Client: The target is leucyl/phenylalanyl-tRNA--protein transferase from Rubrobacter xylanophilus.

Target sequence: MRLTPELLVECYRRGLFPMAGPGGRVGLYRSDPRAVLELDALHVSKSLARVLRKGVYEVRIDQDFEAVIRACADREETWISEEIIRAFLGLHRRGLAHSVEAYDGEGRLAGGLYGVALGGAFFGESMFSRRPDASKVCLVRLVERLRERGYVLLDCQVQSPHLERMGAVEIPEAEFMRRLSEALRLDRAFA

Starting minibinder: SKVEELTLEEIKELIDVLVKLAEKIEDPEEREKQKKSLKAYYDDAAAEREKNPDLDFKEFIKKNR

The two are predicted to dock like this:
């Protein structure tokens, strides 16, 4: 099956997200409840605050989107297939998908995240960490950028222990869809 | 948390919207390429459901989220 950038945009506008199953077949999904991270509720622990103050990582946006999404896919079992990577590279070339990267003091990619920006909503897709706290540092920068640029919704799709510790909460899908509809009426620029 | 795959009817509705958008593409070659890609996605989803009507992706998704 061919997953096109145009299909992806319409999926996200409808509160849907793609995932590859065993064998690489791509399905379209929804979640009830839906995980979101309120932009004023990001949890920064004392140890994370120390990492941020020390400037352990240099954070860049859109420096190497392909490296980020491939690192997110680099797991024994992954829902991020080559077909999904190709479609998201297409979204990135169109200015609709973005990455946040953390580089260590030797210039190596230490962690990152990627997602889709539509209207006033950002759909956080995946993140990875090769060094301590690197993905969390990226998430702090993402929330900072979203607030600076007037975004109103950060979608996480499905809750996890990691996201919960960072302050993500679950809301009913109906509430998520109302908030998504409002967010999509806005015209924001992530980059 | 309940993650669900779209039903075939929901996929058809989505594809119908996208075909209408693709009809507005001025370049006939690109228009037909997009329409063929959308049709192929639907046909694949329909064929998948005929072969595996009770396929359970929920456990795979939870395991790999």
């Amino acid at each position: 099956m061919r997953l096109t950038p145009e299909l992806l945009v319409e999926c996200y506008r409808r509160g849907l997200f793609p995932m590859a199953g065993p064998g690489g077949r791509v399905g379209l999904y929804r979640s009830d409840p839906r995980a979101v991270l309120e932009l004023d509720a990001l949890h920064v622990s004392k140890s994370l605050a120390r990492v941020l103050r020390k400037g352990v990582y240099e954070v860049r946006i859109d420096q190497d989107f392909e490296a980020v999404i491939r690192a997110c896919a680099d797991r024994e079992e992954t829902w991020i297939s080559e077909e999904i990577i190709r479609a998201f590279l297409g979204l990135h070339r169109r200015g609709l998908a973005h990455s946040v990267e953390a580089y260590d003091g030797e210039g190596r990619l230490a962690g990152g995240l990627y997602g889709v920006a539509l209207g006033g909503a950002f759909f956080g897709e995946s993140m990875f960490s090769r060094r301590p706290d690197a993905s969390k540092v990226c998430l702090v920068r993402l929330v900072e950028r979203l607030r600076e640029r007037g975004y109103v919704l950060l979608d996480c799709q499905v809750q996890s222990p990691h996201l919960e510790r960072m302050g993500a909460v679950e809301i009913p899908e109906a509430e998520f869809m109302r908030r998504l509809s409002e967010a999509l009426r806005l015209d924001r620029a992530f980059a | 948390s309940k993650v669900e795959e779209l039903t075939l009817e929901e996929i058809k509705e989505l594809i119908d919207v996208l075909v209408k958008l693709a009809e507005k593409i001025e370049d006939p070659e690109e228009r037909e390429k997009q329409k063929k890609s959308l049709k192929a996605y639907y046909d694949d989803a329909a064929a998948e459901r005929e072969k595996n009507p009770d396929l359970d992706f929920k456990e795979f998704i939870k395991k790999n989220r």

Consultant: All the structures and binding effects we discuss are computed predictions, not measurements.

Client: Does the binder edit N64V push affinity up or down?

Consultant: Up, by prediction, so this candidate becomes the current lead. In the binder's third helix, Asn64 rests against target Glu77 and makes a backbone hydrogen bond to target Trp79. Valine gives up that bond but packs against both residues, suggesting that a small nonpolar side chain suits the surface beside the tryptophan.

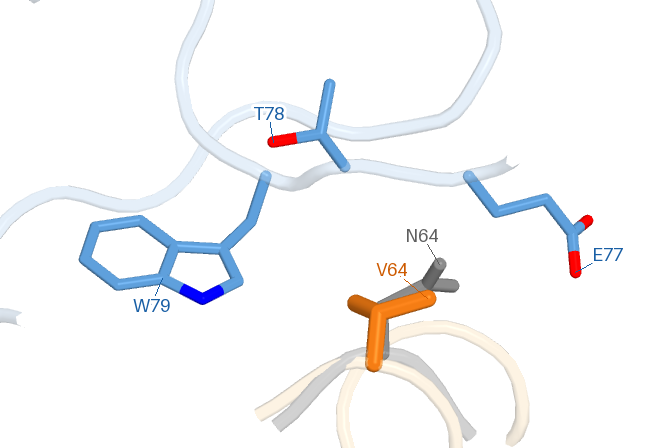
N64V beside target Glu77, Thr78 and Trp79, with the old side chain gray, the new one orange and target residues blue. Dashes in these pictures mark polar contacts in a single prediction; a bond that most other predictions lack is treated as absent in the text.

Client: With E5I and F57P, does the candidate bind more tightly or more loosely than the current lead?

Consultant: Far more loosely in the prediction, so the pair is dropped. On the binder's strand, Ile5 keeps Glu5's contacts with target Gly27 and Tyr29 but loses its salt bridge to Arg25. In a binder loop, Phe57 covers target Gly21, Pro22 and Arg25, whereas proline finds no lasting contact. Losing that aromatic cover may be costly, though the edits are not separated here.

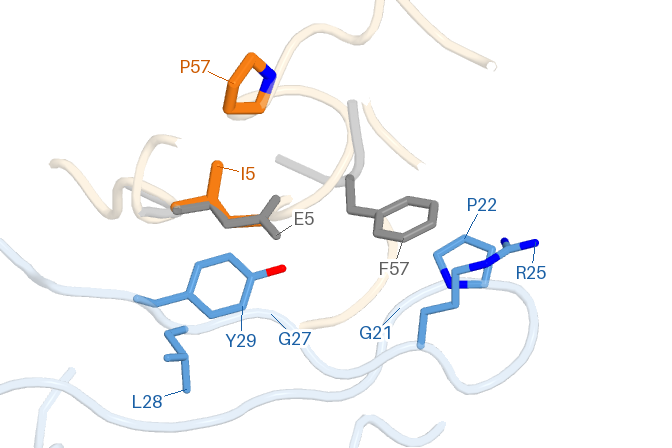
E5I and F57P with target Gly21, Pro22, Arg25, Gly27 and Tyr29.

Client: Is E5D expected to keep, gain or lose binding?

Consultant: It is expected to lose binding, so binder Glu5 stays. Aspartate retains the charge and still touches target Tyr29, but seems too short to maintain the contact with target Gly27 or the salt bridge to Arg25.

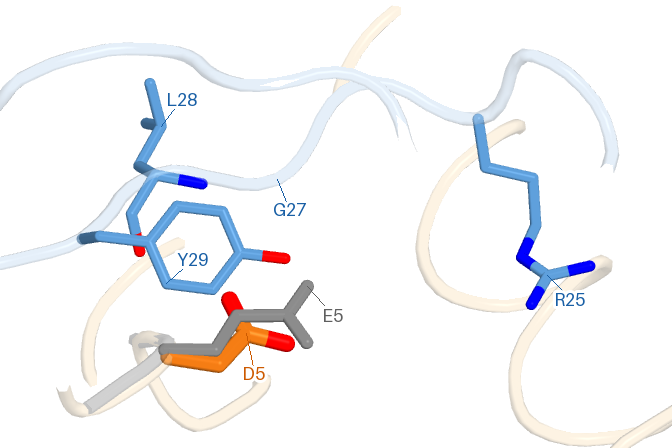
E5D near target Arg25, Gly27 and Tyr29.

Client: Which way does E48Y move affinity?

Consultant: Neither way, as modelled, and it is not kept. Glutamate and tyrosine at this site in the binder's second helix both lean on target Arg25, so the ring apparently adds little.

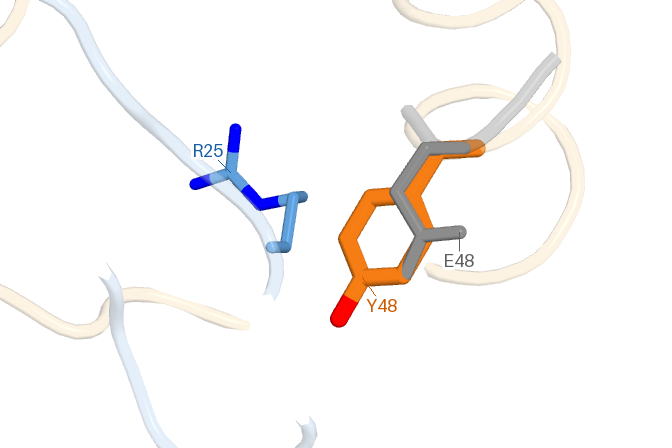
E48Y beside target Arg25.

Client: Does E5Y make binding tighter or looser?

Consultant: Looser, by prediction, so the current lead stands. Tyrosine touches target Tyr29 but gives up Gly27 and the Arg25 salt bridge. Next door, binder Leu6 loses its packing and backbone hydrogen bond with target Leu28. The bulky ring may disturb the pairing of the strands, which new contacts with target Arg2 do not seem to offset.

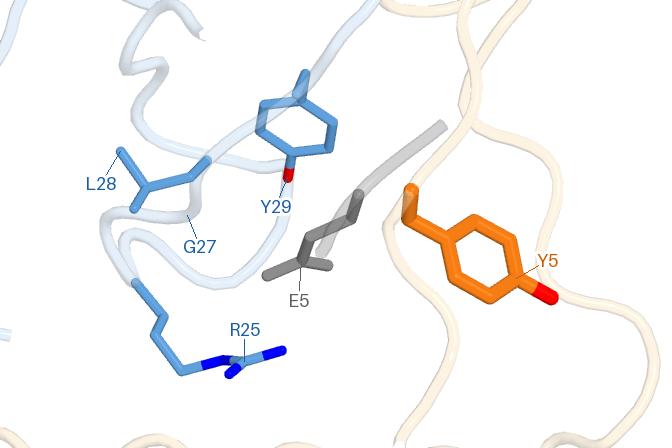
E5Y with target Arg25, Gly27, Leu28 and Tyr29.

Client: Should L14M, D44Q and I61F together keep, gain or lose binding?

Consultant: They are predicted to lose binding, and none is retained. In the binder's first helix, Met14 adds target Cys11 to the Arg14 contact. In its third, Phe61 spreads beyond target Met19 and Tyr29 to Ala20, Gly21 and Trp79. In its second, Gln44 replaces a salt bridge to target Arg2 with a neutral hydrogen bond. The lost charge pairing or the extra bulk could be responsible; touching more residues need not mean a better fit.

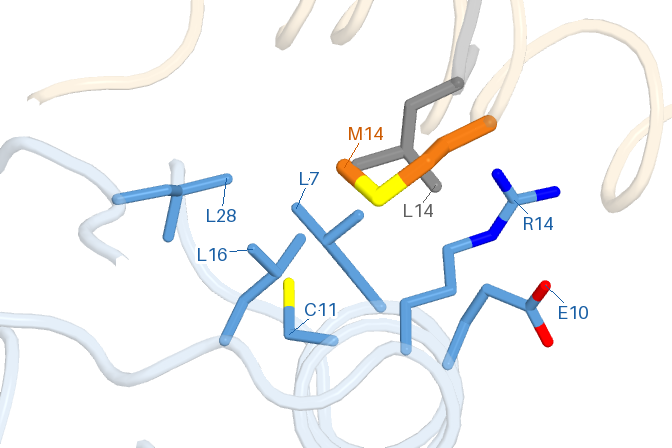
L14M among target Leu7, Glu10, Cys11 and Arg14.

Client: Do S37M, Y41M and R65Y raise or lower affinity?

Consultant: They lower predicted affinity and are set aside. In the binder's second helix, Met37 settles against target Thr4, while Met41 touches Thr4 and Leu7 but lacks tyrosine's contacts with target Arg2, Leu3 and Leu28. At the binder's tip, Tyr65 still hydrogen-bonds to target Gln157 but leaves Met19, Trp79 and Val158 for a patch around Glu125 and Met127. Either rearrangement could account for the loss.

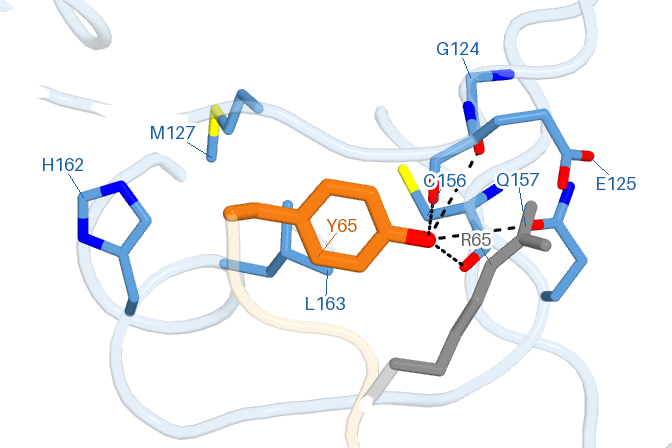
R65Y near target Glu125, Met127, Cys156 and Gln157, with the old binder laid onto the new pose.

Client: Is a candidate with K2L, L6E and L21A tighter or looser than the current lead?

Consultant: Neither; it is modelled to bind about as well and is not adopted. Binder loop positions 2 and 6 keep their backbone hydrogen bonds to target Asp32 and Leu28, bonds that different side chains can support. Binder Glu6 also preserves packing with target Leu16 and Leu28 and adds a salt bridge to Arg30. Binder Leu21 only grazes target Glu10, so alanine has little contact to lose.

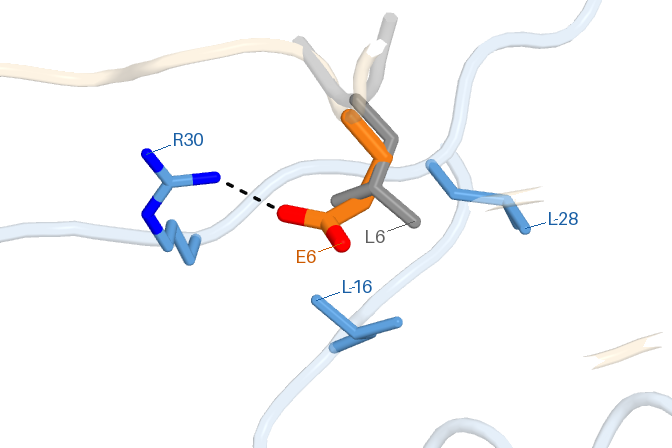
L6E with target Leu16, Leu28 and Arg30.

Client: Are E5I and L18V expected to keep, gain or lose binding?

Consultant: A large gain is expected, and this becomes the current lead. Binder Ile5 lies against target Gly27 and Tyr29 without the Arg25 salt bridge; its branched side chain generally suits a strand. In the first helix, binder Val18 adds target Glu6 to its contacts with Leu7 and Glu10. Nearby, binder Ile15 now reaches target Leu7, and binder Val17 reaches target Glu10.

The smaller valine may let the helix sit closer, but neither edit can take sole credit. The result does point to F57P as the likelier cause of the earlier loss involving E5I.

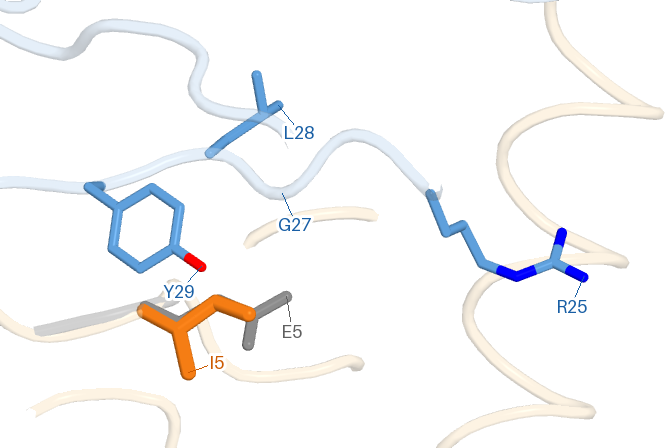
E5I beside target Arg25, Gly27, Leu28 and Tyr29.

Client: Does Q34E send affinity up or down?

Consultant: Neither, by prediction, so the current lead is unchanged. In the binder's second helix, the edit exchanges a hydrogen bond to target Glu6 for one to Thr4. It also brings a negative charge close to that target glutamate, so the new contact and the repulsion may cancel.

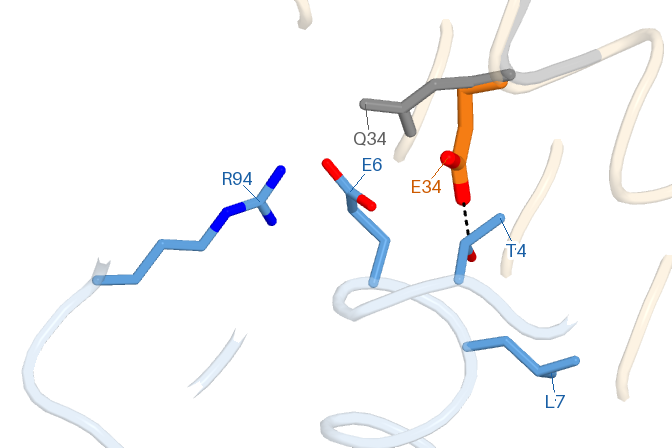
Q34E near target Thr4, Glu6 and Leu7.

Client: Do L14Y and V17L tighten or loosen binding?

Consultant: They loosen predicted binding greatly, and both are dropped. In the current lead, binder Leu14 fits against target Leu7, Glu10 and Arg14, and binder Val17 against that same glutamate. Enlarging both might crowd the facing helices, but the candidate cannot be placed reliably on the target, so there are no new contacts to explain the loss.

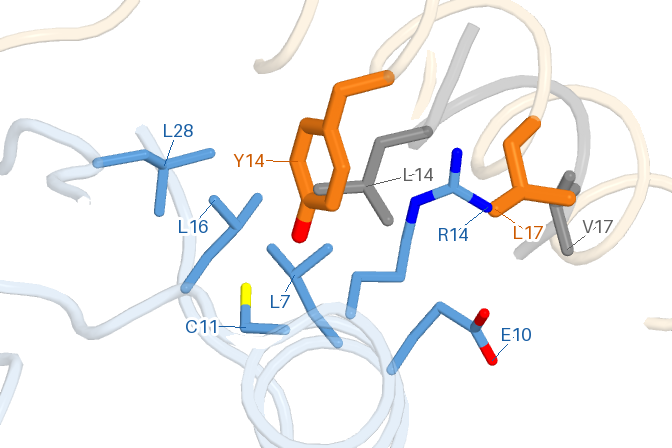
L14Y and V17L with target Leu7, Glu10, Cys11 and Arg14.

Client: Would V17A, Q34E and F60W keep, gain or lose binding?

Consultant: They are predicted to gain binding, and all three enter the current lead. In the third helix, binder Trp60 keeps phenylalanine's packing with target Gly21 and Pro22, adds Glu77, and hydrogen-bonds to the backbone of Ala20. Tryptophan has a ring NH to donate, which phenylalanine lacks.

Binder Ala17 lets go of target Glu10 and only brushes Arg14, while binder Glu34 again bonds to target Thr4. Since Q34E alone changes little, F60W is a plausible contributor, though V17A may matter too.

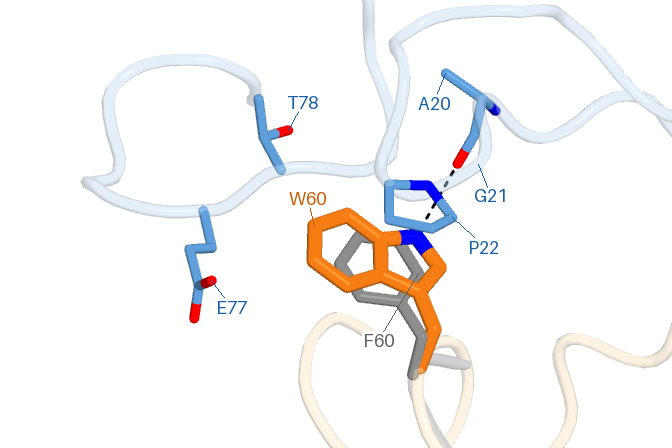
F60W beside target Ala20, Gly21, Pro22 and Glu77.

Client: Do A47I and I61V push affinity up or down?

Consultant: Down, as modelled, so neither is kept. Binder position 47, in the second helix, has no stable target contact with either side chain. Binder Val61 still meets target Met19 and Tyr29, but may fill the space less well than isoleucine. Binder Phe57 also slips off target Gly21.

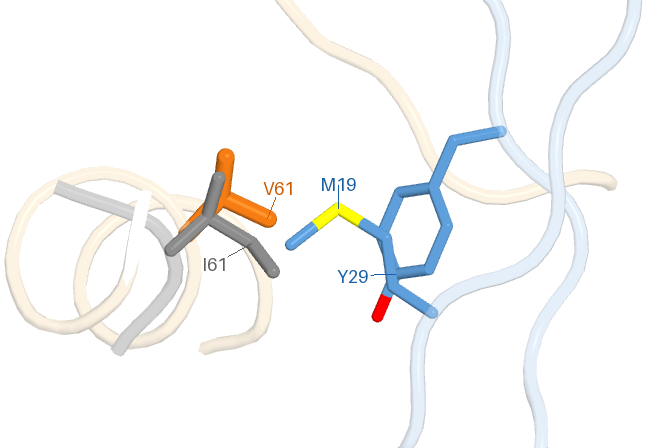
I61V with target Met19 and Tyr29.

Client: Is binding tighter or looser with A17V, Y41F and R65K?

Consultant: Looser in the prediction, so the current lead holds. Binder Val17 regains target Glu10. Binder Phe41 keeps broad packing but lacks the hydroxyl that bonds to the backbone of target Val26. Binder Lys65 keeps target Met19 and Gln157, leaves Trp79, and adds Val158 and a bond to the backbone of Glu125. The missing hydroxyl is one possible cause among the three edits.

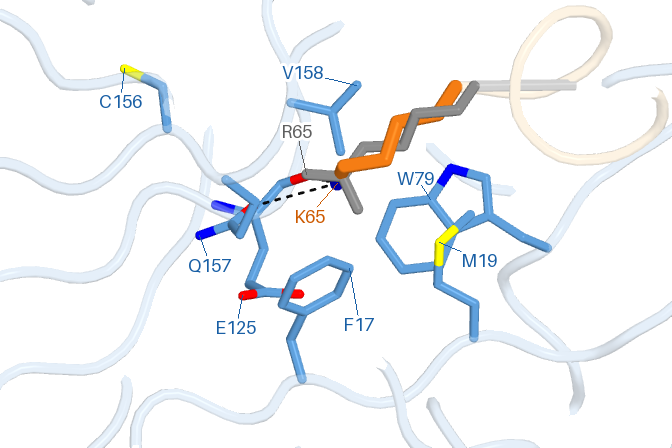
R65K among target Met19, Trp79, Glu125, Gln157 and Val158.

Client: Should S37A with A47I keep, gain or lose binding?

Consultant: The pair is expected to keep it, and is not carried forward. Binder Ala37 loses serine's hydrogen bond to the backbone of target Met1 but still touches Arg2, so that bond appears dispensable. Binder Ile47 again makes no lasting target contact, which makes I61V the likelier liability in their earlier pairing.

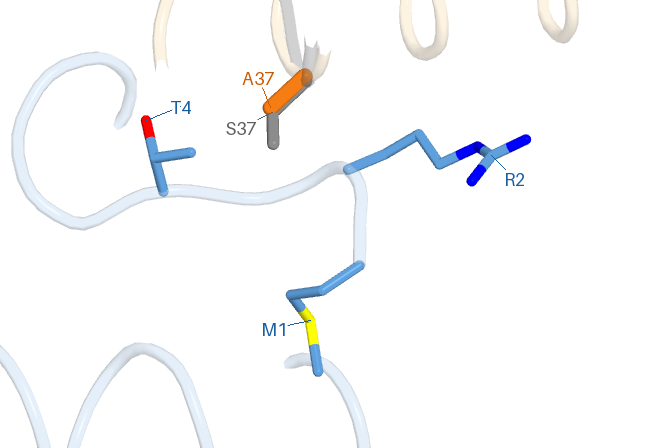
S37A near target Met1, Arg2 and Thr4.

Client: In which direction do E48D and F57K move affinity?

Consultant: Down, by prediction, and both are discarded. Binder Asp48 gains a salt bridge to target Arg25, but binder Asp44 loses its own. Binder Lys57 abandons target Gly21 and Pro22, and binder Trp60 loses its bond to target Ala20. Like the proline candidate, this suggests that the patch prefers a broad nonpolar ring at binder position 57.

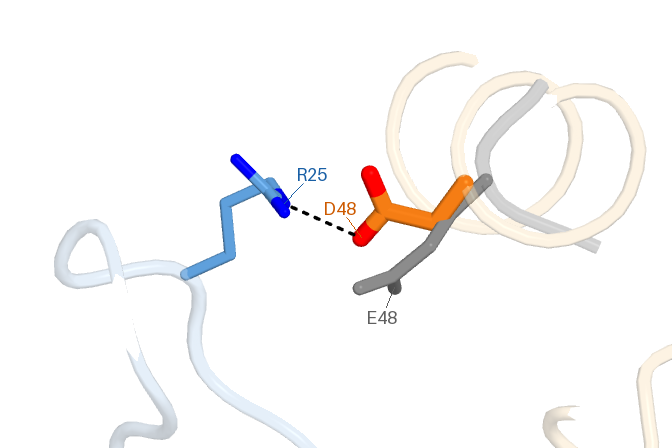
E48D beside target Arg25.

Client: With Y41F, E48L and R65K, is binding tighter or looser than in the current lead?

Consultant: It is modelled as looser, so these edits are left out. Binder Leu48 rests on target Arg25, and binder Phe41 again lacks the bond to target Val26. Binder Lys65 keeps target Trp79 this time, so losing that contact cannot explain both setbacks. Y41F and R65K are the shared suspects, and their effects remain entangled.

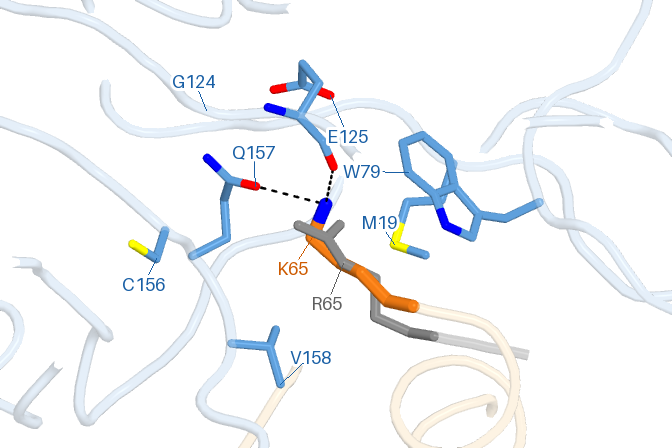
R65K with target Met19, Trp79, Glu125, Gln157 and Val158.

Client: Which design is best overall?

Consultant: The one carrying E5I, V17A, L18V, Q34E, F60W and N64V. It is predicted to bind far better than the starting design, with a confidently modelled interface.

Final sequence: SKVEILTLEEIKELIDAVVKLAEKIEDPEEREKEKKSLKAYYDDAAAEREKNPDLDFKEWIKKVR

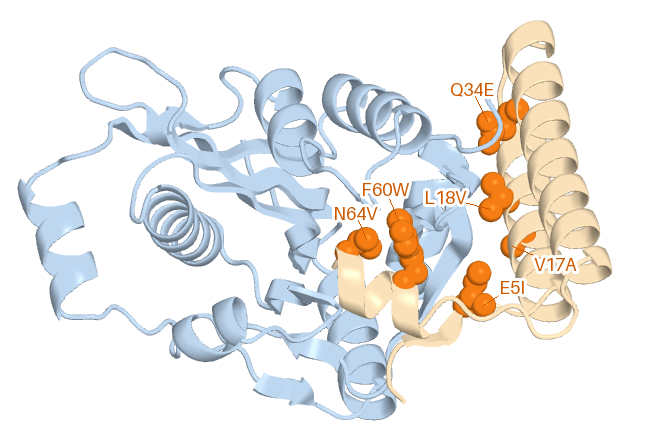
The whole final complex, with the target pale blue, the binder pale orange and side chains that differ from the start as orange spheres.

Client: What does this target want from a binder?

Consultant: The predictions favor backbone pairing with target Leu28, Arg30 and Asp32, flanked by well-fitted nonpolar side chains. At binder position 5, isoleucine and glutamate both reach target Gly27 and Tyr29, and isoleucine features in the largest gain; aspartate and tyrosine fare worse than glutamate. Facing target Leu7 and Glu10, the favored binder set is modest in size: Leu14, Ala17 and Val18. Avoid enlarging positions 14 and 17 together.

Over target Gly21 and Pro22, the predictions favor the binder's aromatic Phe57 and Trp60, with binder Ile61 against target Met19 and Tyr29 and binder Val64 beside target Trp79. They also lean toward keeping the polar contacts of binder Tyr41, Asp44 and Arg65, and away from proline or lysine at 57 or resizing Ile61. Most of these preferences rest on combined edits; N64V is the only predicted gain from an edit on its own.